The target was a bacterial TerB family tellurite resistance protein: MTKDAFKERGKAFEARYFSKLSEEKAKALKNKLQKEHDLEELQNQTGITDTDLLGRLLDHGITAAEITSLTLFPIAYVAWADGKLDAKEKEAIAKACHDFGITKNSATMELMQSWLDHPTDEELFELWTQWMQALLEHMEPDDAKGFGINIKNKTLSVAKASRSFLGLGAAISHTEQEVLNKVQKVLQI

The starting binder was a nanobody, numbered here sequentially rather than by an antibody scheme: DVQLVESGGGVVQPGGSLRLSCVASGYLSSFDLIGWYRQAPGKEREKVAHILIGVAPFYADSAKGRFTISRDESKNTVYLQMNSLRPEDTAAYYCRAQRLLRREDYWGQGTLVTVSS

Folding the sequences together gives this model.
């Protein structure tokens, strides 16, 4: 092996190293630009100026297309009350959502499916809380009350219907009721 | 600026039906709350029905079971299907669209519904 062959191996290593770094930098820039675009869209749609809140929404997959569907998060939150959700339970909840008029809006149903596929967490509940409180604050008082009652009743109806589809009876569990009580407190009803 | 234009009002006998339309000049999907209100002579304006994006429609008690609110995003139009009309449904009907957090609130000019024998 000659000196020149040794130098060529060194050059090949350096070229591969810098090419990998360049690819990583290009990907990082693309992701940054995409996030900035998504923040702008979400801010334009909602009027929210808190960029930390917008960023947290995006980190949970809540873009401008999904933000209004976030109002239905309690359905998934109650579904995960006991920490487990199998495929039959997911299907029963999806059927109940459809039967109670949660439309086949692709953004809404896609977001609901995403929440049912992965356990919901307390940060997403906090985001939902901040979103709901902002909406309720900007509503006339009678509208806010009716809206809160509508969300609670829809959540309860879906939980009851999904349990009936599974042959468990219509009564929701104690843990589901505790989660529903947390939701009701946020809705101020 | 957003303009809302209602149509479909008219005179109808009790028990009849009408479908009101509200065409928006902007994108309908950009509003959080879209609804129908009415004002009978000598009375205050009252809500009839609304759609909040992502939530099932809300109906006032006087409208439940008889009226249906819906929307067609492709036509930028919100509808109010009114069935089993009664004389007390006689009013001017107004379309309203809001972007709640942006504090934007738009009203149409109204369309008159008269229910009389």

The site comprised helical target residues within 43–46, 68–72 and 131–154, together with loop residues G47, I48, I102, M139 and E140. All structures and effects described here came from computational predictions of the interface, not from measurements. Each design was compared with the template, the best sequence up to that point.

## Design 1: positions 56 and 96

The replacements were A56→K in CDR2 and R96→G in CDR3. The starting template had no reliable docked position, so neither residue had known contacts. This design was expected to be a weaker binder. It also failed to dock convincingly, leaving the cause unclear.

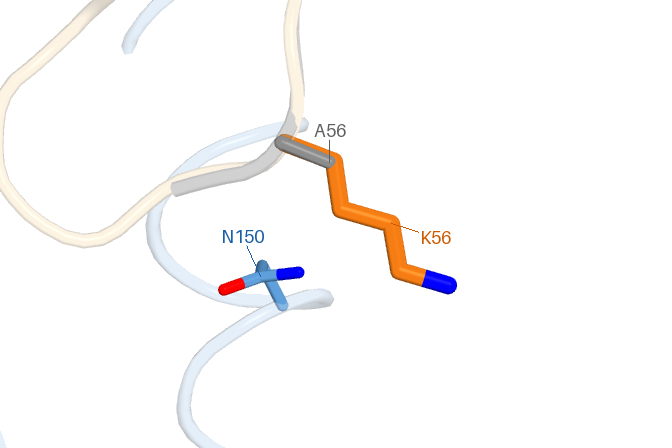
A56→K near target N150, with the old binder overlaid on the new pose; close-ups show old side chains gray, new ones orange and target residues blue. Here and below, any dashes link polar atoms that lie close in one sampled model; the text counts only contacts that most of the models share.

## Design 2: position 101

L101→Y put an aromatic ring in place of a CDR3 leucine whose partners were still unknown. Weaker binding was predicted. The placement remained uncertain, though tyrosine may have been too bulky or polar.

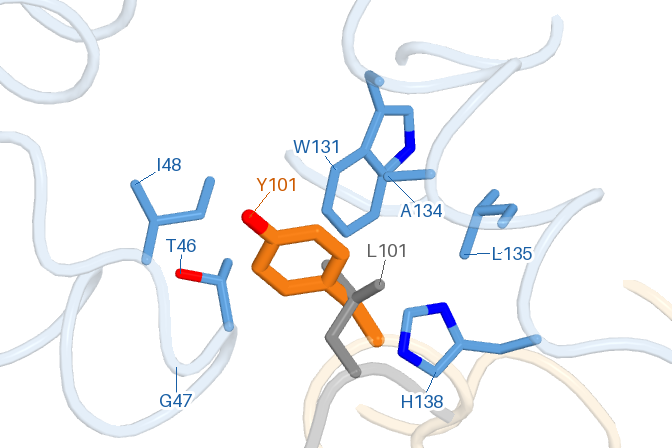
L101→Y with target residues including I48, W131, L135 and H138.

## Design 3: positions 100 and 103

L100→I and R103→K altered two CDR3 residues without established contacts. The expected binding was about the same. Both replacements conserved the side chain's character, and no dependable pose emerged.

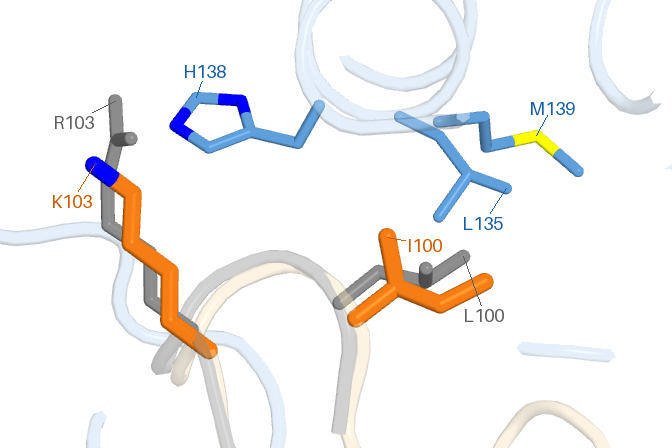
L100→I and R103→K with target L135, H138 and M139.

## Design 4: position 101

L101→P returned to the same unplaced leucine. The result was expected to be a weaker binder. Docking stayed unresolved, but proline restricts the backbone and could have distorted CDR3.

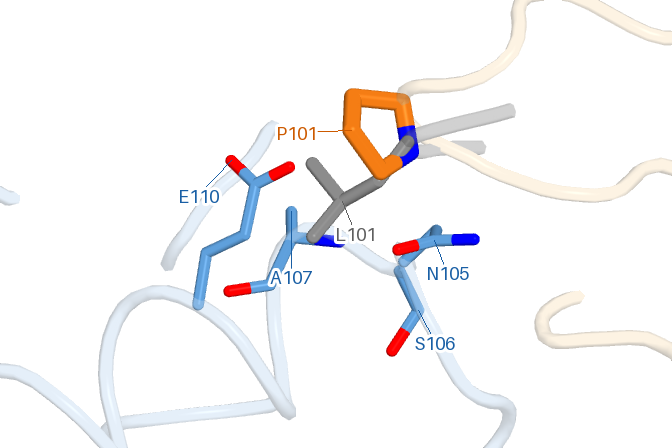
L101→P near target N105, S106, A107 and E110, with the old binder overlaid on the new pose.

## Design 5: position 101

L101→I exchanged that leucine, still without known partners, for its isomer. Predicted binding hardly changed, and the pose remained uncertain. Together, these three variants suggested a preference for a medium-sized aliphatic side chain.

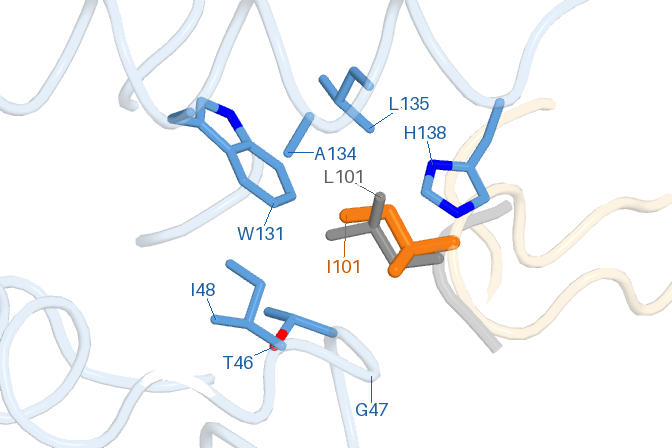
L101→I with target residues including I48, A134, L135 and H138.

## Design 6: positions 29 and 52

S29→N in CDR1 accompanied L52→I in CDR2, where neither original residue had assignable contacts. The pair was expected to make a stronger binder and became the template. A credible pose appeared, with I52 against target F147 and N29 grazing target Q45. Isoleucine's branching may have suited the aromatic ring, but neither replacement was tested alone.

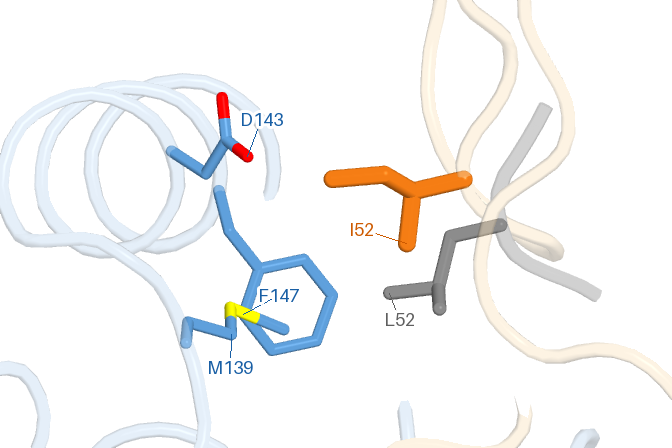
L52→I with target M139, D143 and F147.

## Design 7: positions 52 and 100

I52→W was combined with L100→R in CDR3. I52 had rested against target F147, and L100 against target L135, H138 and M139. A far weaker binder was expected, and the reliable pose vanished. Tryptophan could have crowded the interface, or arginine could have buried a charge in a largely nonpolar patch.

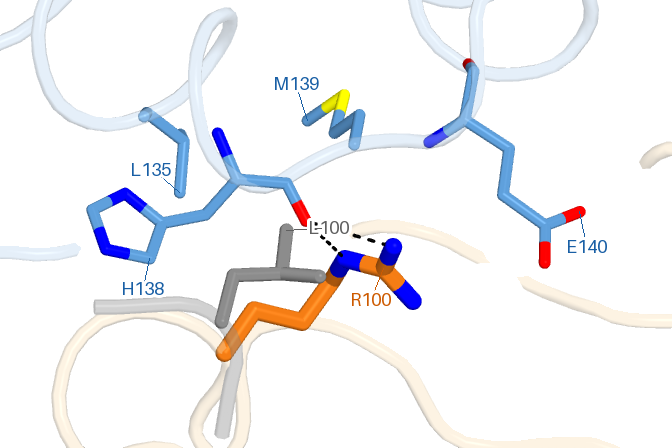
L100→R with target L135, H138, M139 and E140.

## Design 8: positions 30 and 101

The replacements were S30→L in CDR1 and L101→N. S30 had only brushed target Q45, whereas L101 had nestled among target I48, A134, L135 and H138. Predicted binding fell sharply, and the design no longer docked convincingly. A polar amide would plausibly fit that hydrophobic patch poorly, although S30→L may have contributed.

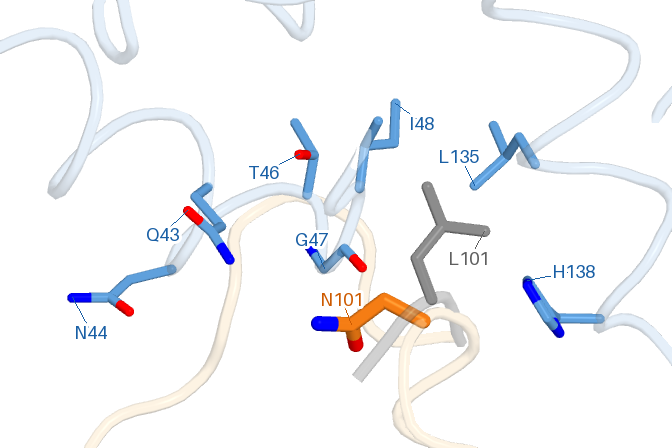
L101→N with target residues including G47, I48, L135 and H138.

## Design 9: position 102

R102→L replaced a CDR3 arginine that had lain against target N44 and hydrogen-bonded to its backbone. This design was expected to be a much weaker binder, with no trustworthy pose. Leucine's side chain cannot donate a hydrogen bond, so the replacement probably removed an anchor.

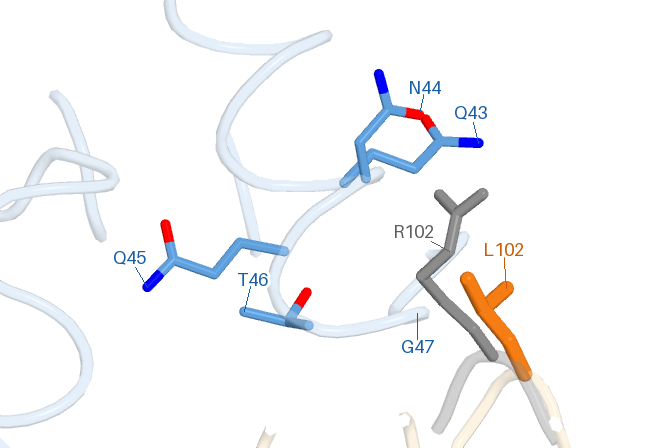
R102→L with target Q43 through G47.

## Design 10: position 58

F58→L changed a CDR2 residue that had made no consistent target contact. Stronger binding was expected, and the design became the template. L58 settled against target G146, whose lack of a side chain likely allowed a close approach. Elsewhere, binder K47 formed a salt bridge with target E140, I53 reached target T71 and L101 reached target G47, while R103 lost its hydrogen bond and packing with target H138. The smaller residue apparently let the binder reseat itself.

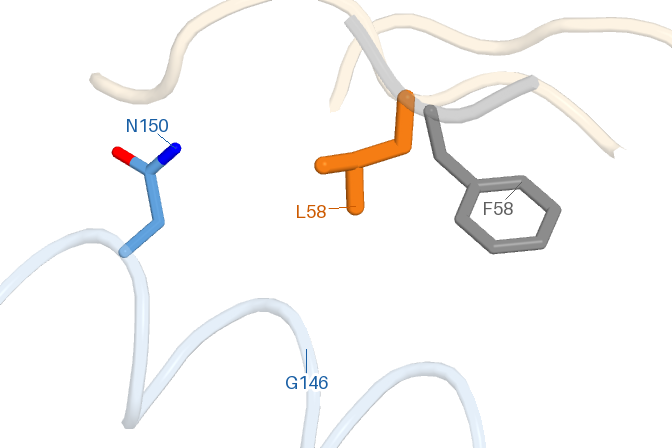
F58→L with target G146 and N150.

## Design 11: position 50

H50→Y replaced a CDR2 histidine that had just skimmed target D143. The design was expected to be neither stronger nor weaker, and the template was retained. Y50 found no lasting partner, though binder S30 moved against target Q45. Position 50 seemed peripheral.

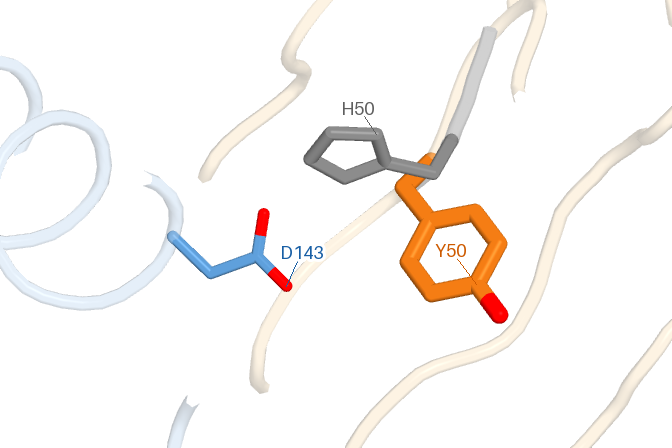
H50→Y with target D143.

## Design 12: position 100

L100→A shortened a side chain that had contacted target H138 and M139. The prediction was a weaker binder. Alanine kept H138 but lost M139, and L101 lost target G47. New contacts from binder S30 to target Q45 and binder D32 to target L135 apparently did not compensate for the missing hydrophobic bulk.

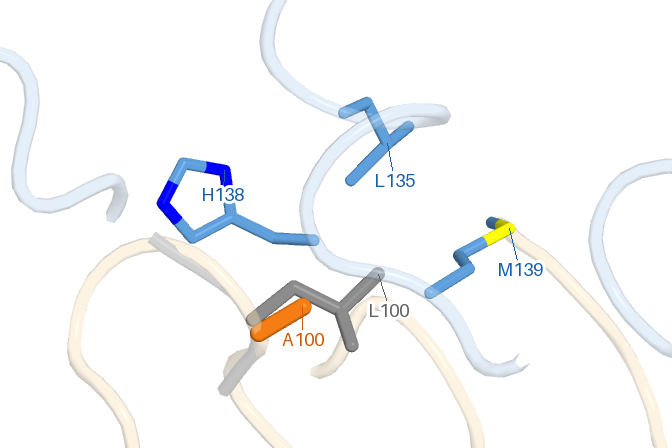
L100→A with target L135, H138 and M139.

## Design 13: position 53

I53→L altered a CDR2 residue seated against target T68, T71, L135 and F147. Expected to be a stronger binder, this design became the template. L53 traded T68 for W131 and kept the other partners, while L100 regained target L135. Leucine branches farther from the backbone, which probably helped it reach into this hydrophobic patch.

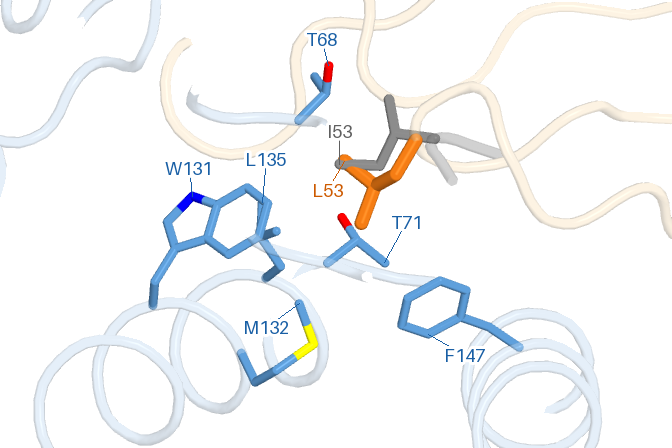
I53→L with target residues including T71, W131, L135 and F147.

## Design 14: positions 57 and 98

P57→T in CDR2 came with Q98→R in CDR3. P57 had lightly touched target N150, and Q98 had lacked a stable partner. Predicted binding strengthened, and both were carried forward. T57 remained marginal, while R98 hydrogen-bonded to the backbone of target H138. Arginine's reach offered a plausible explanation, but removing proline could also have helped.

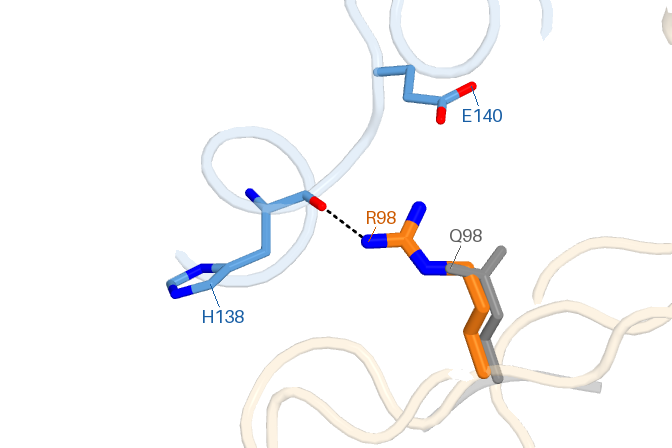
Q98→R with target H138 and E140.

## Design 15: position 58

L58→F restored the original residue where leucine had met target G146. The reversal was expected to give a weaker binder, even though F58 now touched target G146, F147 and N150. Contacts alone did not explain this, but both comparisons at this position favored leucine.

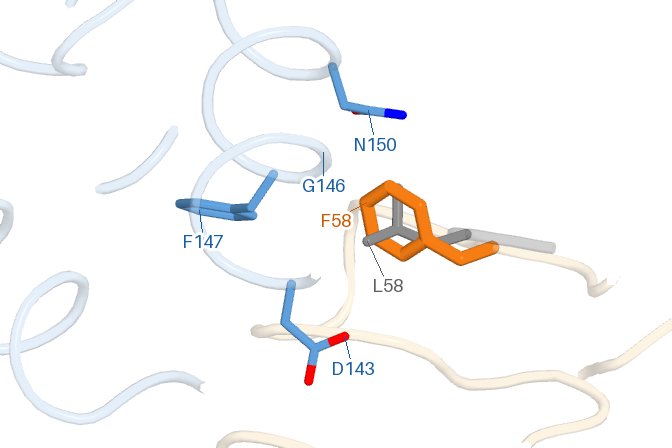
L58→F with target D143, G146, F147 and N150.

## Design 16: positions 30 and 32

S30→A and D32→L changed CDR1 residues that had made glancing contact with target Q45 and L135, respectively. Expected binding stayed roughly level, so neither was kept. A30 leaned on Q45, L32 covered target L135, H138 and M139, and binder R99 hydrogen-bonded to the backbone of target N44. However, L100 shifted from L135 and H138 to target T46 and T68, and L53 lost target W131. The two leucines at 32 and 100 may have competed for one surface.

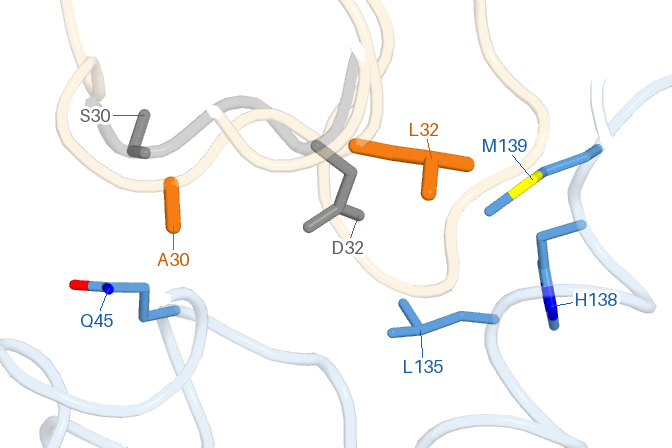
D32→L and S30→A with target Q45, L135, H138 and M139.

## What the target wanted

The best overall was design 14, carrying S29→N, L52→I, I53→L, P57→T, F58→L and Q98→R. It had a confidently modelled interface and was expected to be a far stronger binder than the start.

Its sequence was: DVQLVESGGGVVQPGGSLRLSCVASGYLNSFDLIGWYRQAPGKEREKVAHIILGVATLYADSAKGRFTISRDESKNTVYLQMNSLRPEDTAAYYCRARRLLRREDYWGQGTLVTVSS

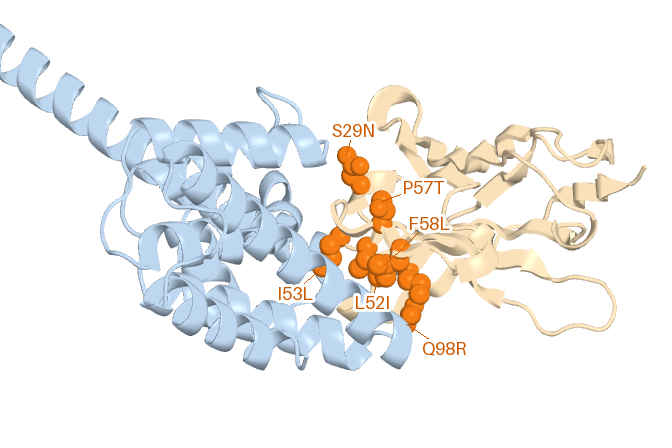
The final complex, with the target pale blue, the binder pale orange and side chains differing from the start as orange spheres.

The predictions favored an aliphatic core. Binder I52 and L53 met target F147, with L53 extending to T71, W131 and L135, while binder L100 and L101 covered the surface around target L135 and H138. Binder V55 and A56 added packing near target L72 and N150, respectively, and leucine suited position 58 opposite target G146.

Around that core, the models favored hydrogen-bond donors and positive charge. Binder R102 and R98 engaged the backbones of target N44 and H138, and binder N29 made a backbone hydrogen bond with target Q45. Framework K47 paired with target E140, D142 and D143, and binder R96 with E140.

The predictions argued against leucine at binder position 102, alanine at 100, tyrosine or proline at 101, and phenylalanine at 58. Tryptophan at 52, arginine at 100 and asparagine at 101 were also suspect, though tested only alongside other replacements. Overall, they favored well-fitting aliphatic side chains bordered by basic residues over added bulk.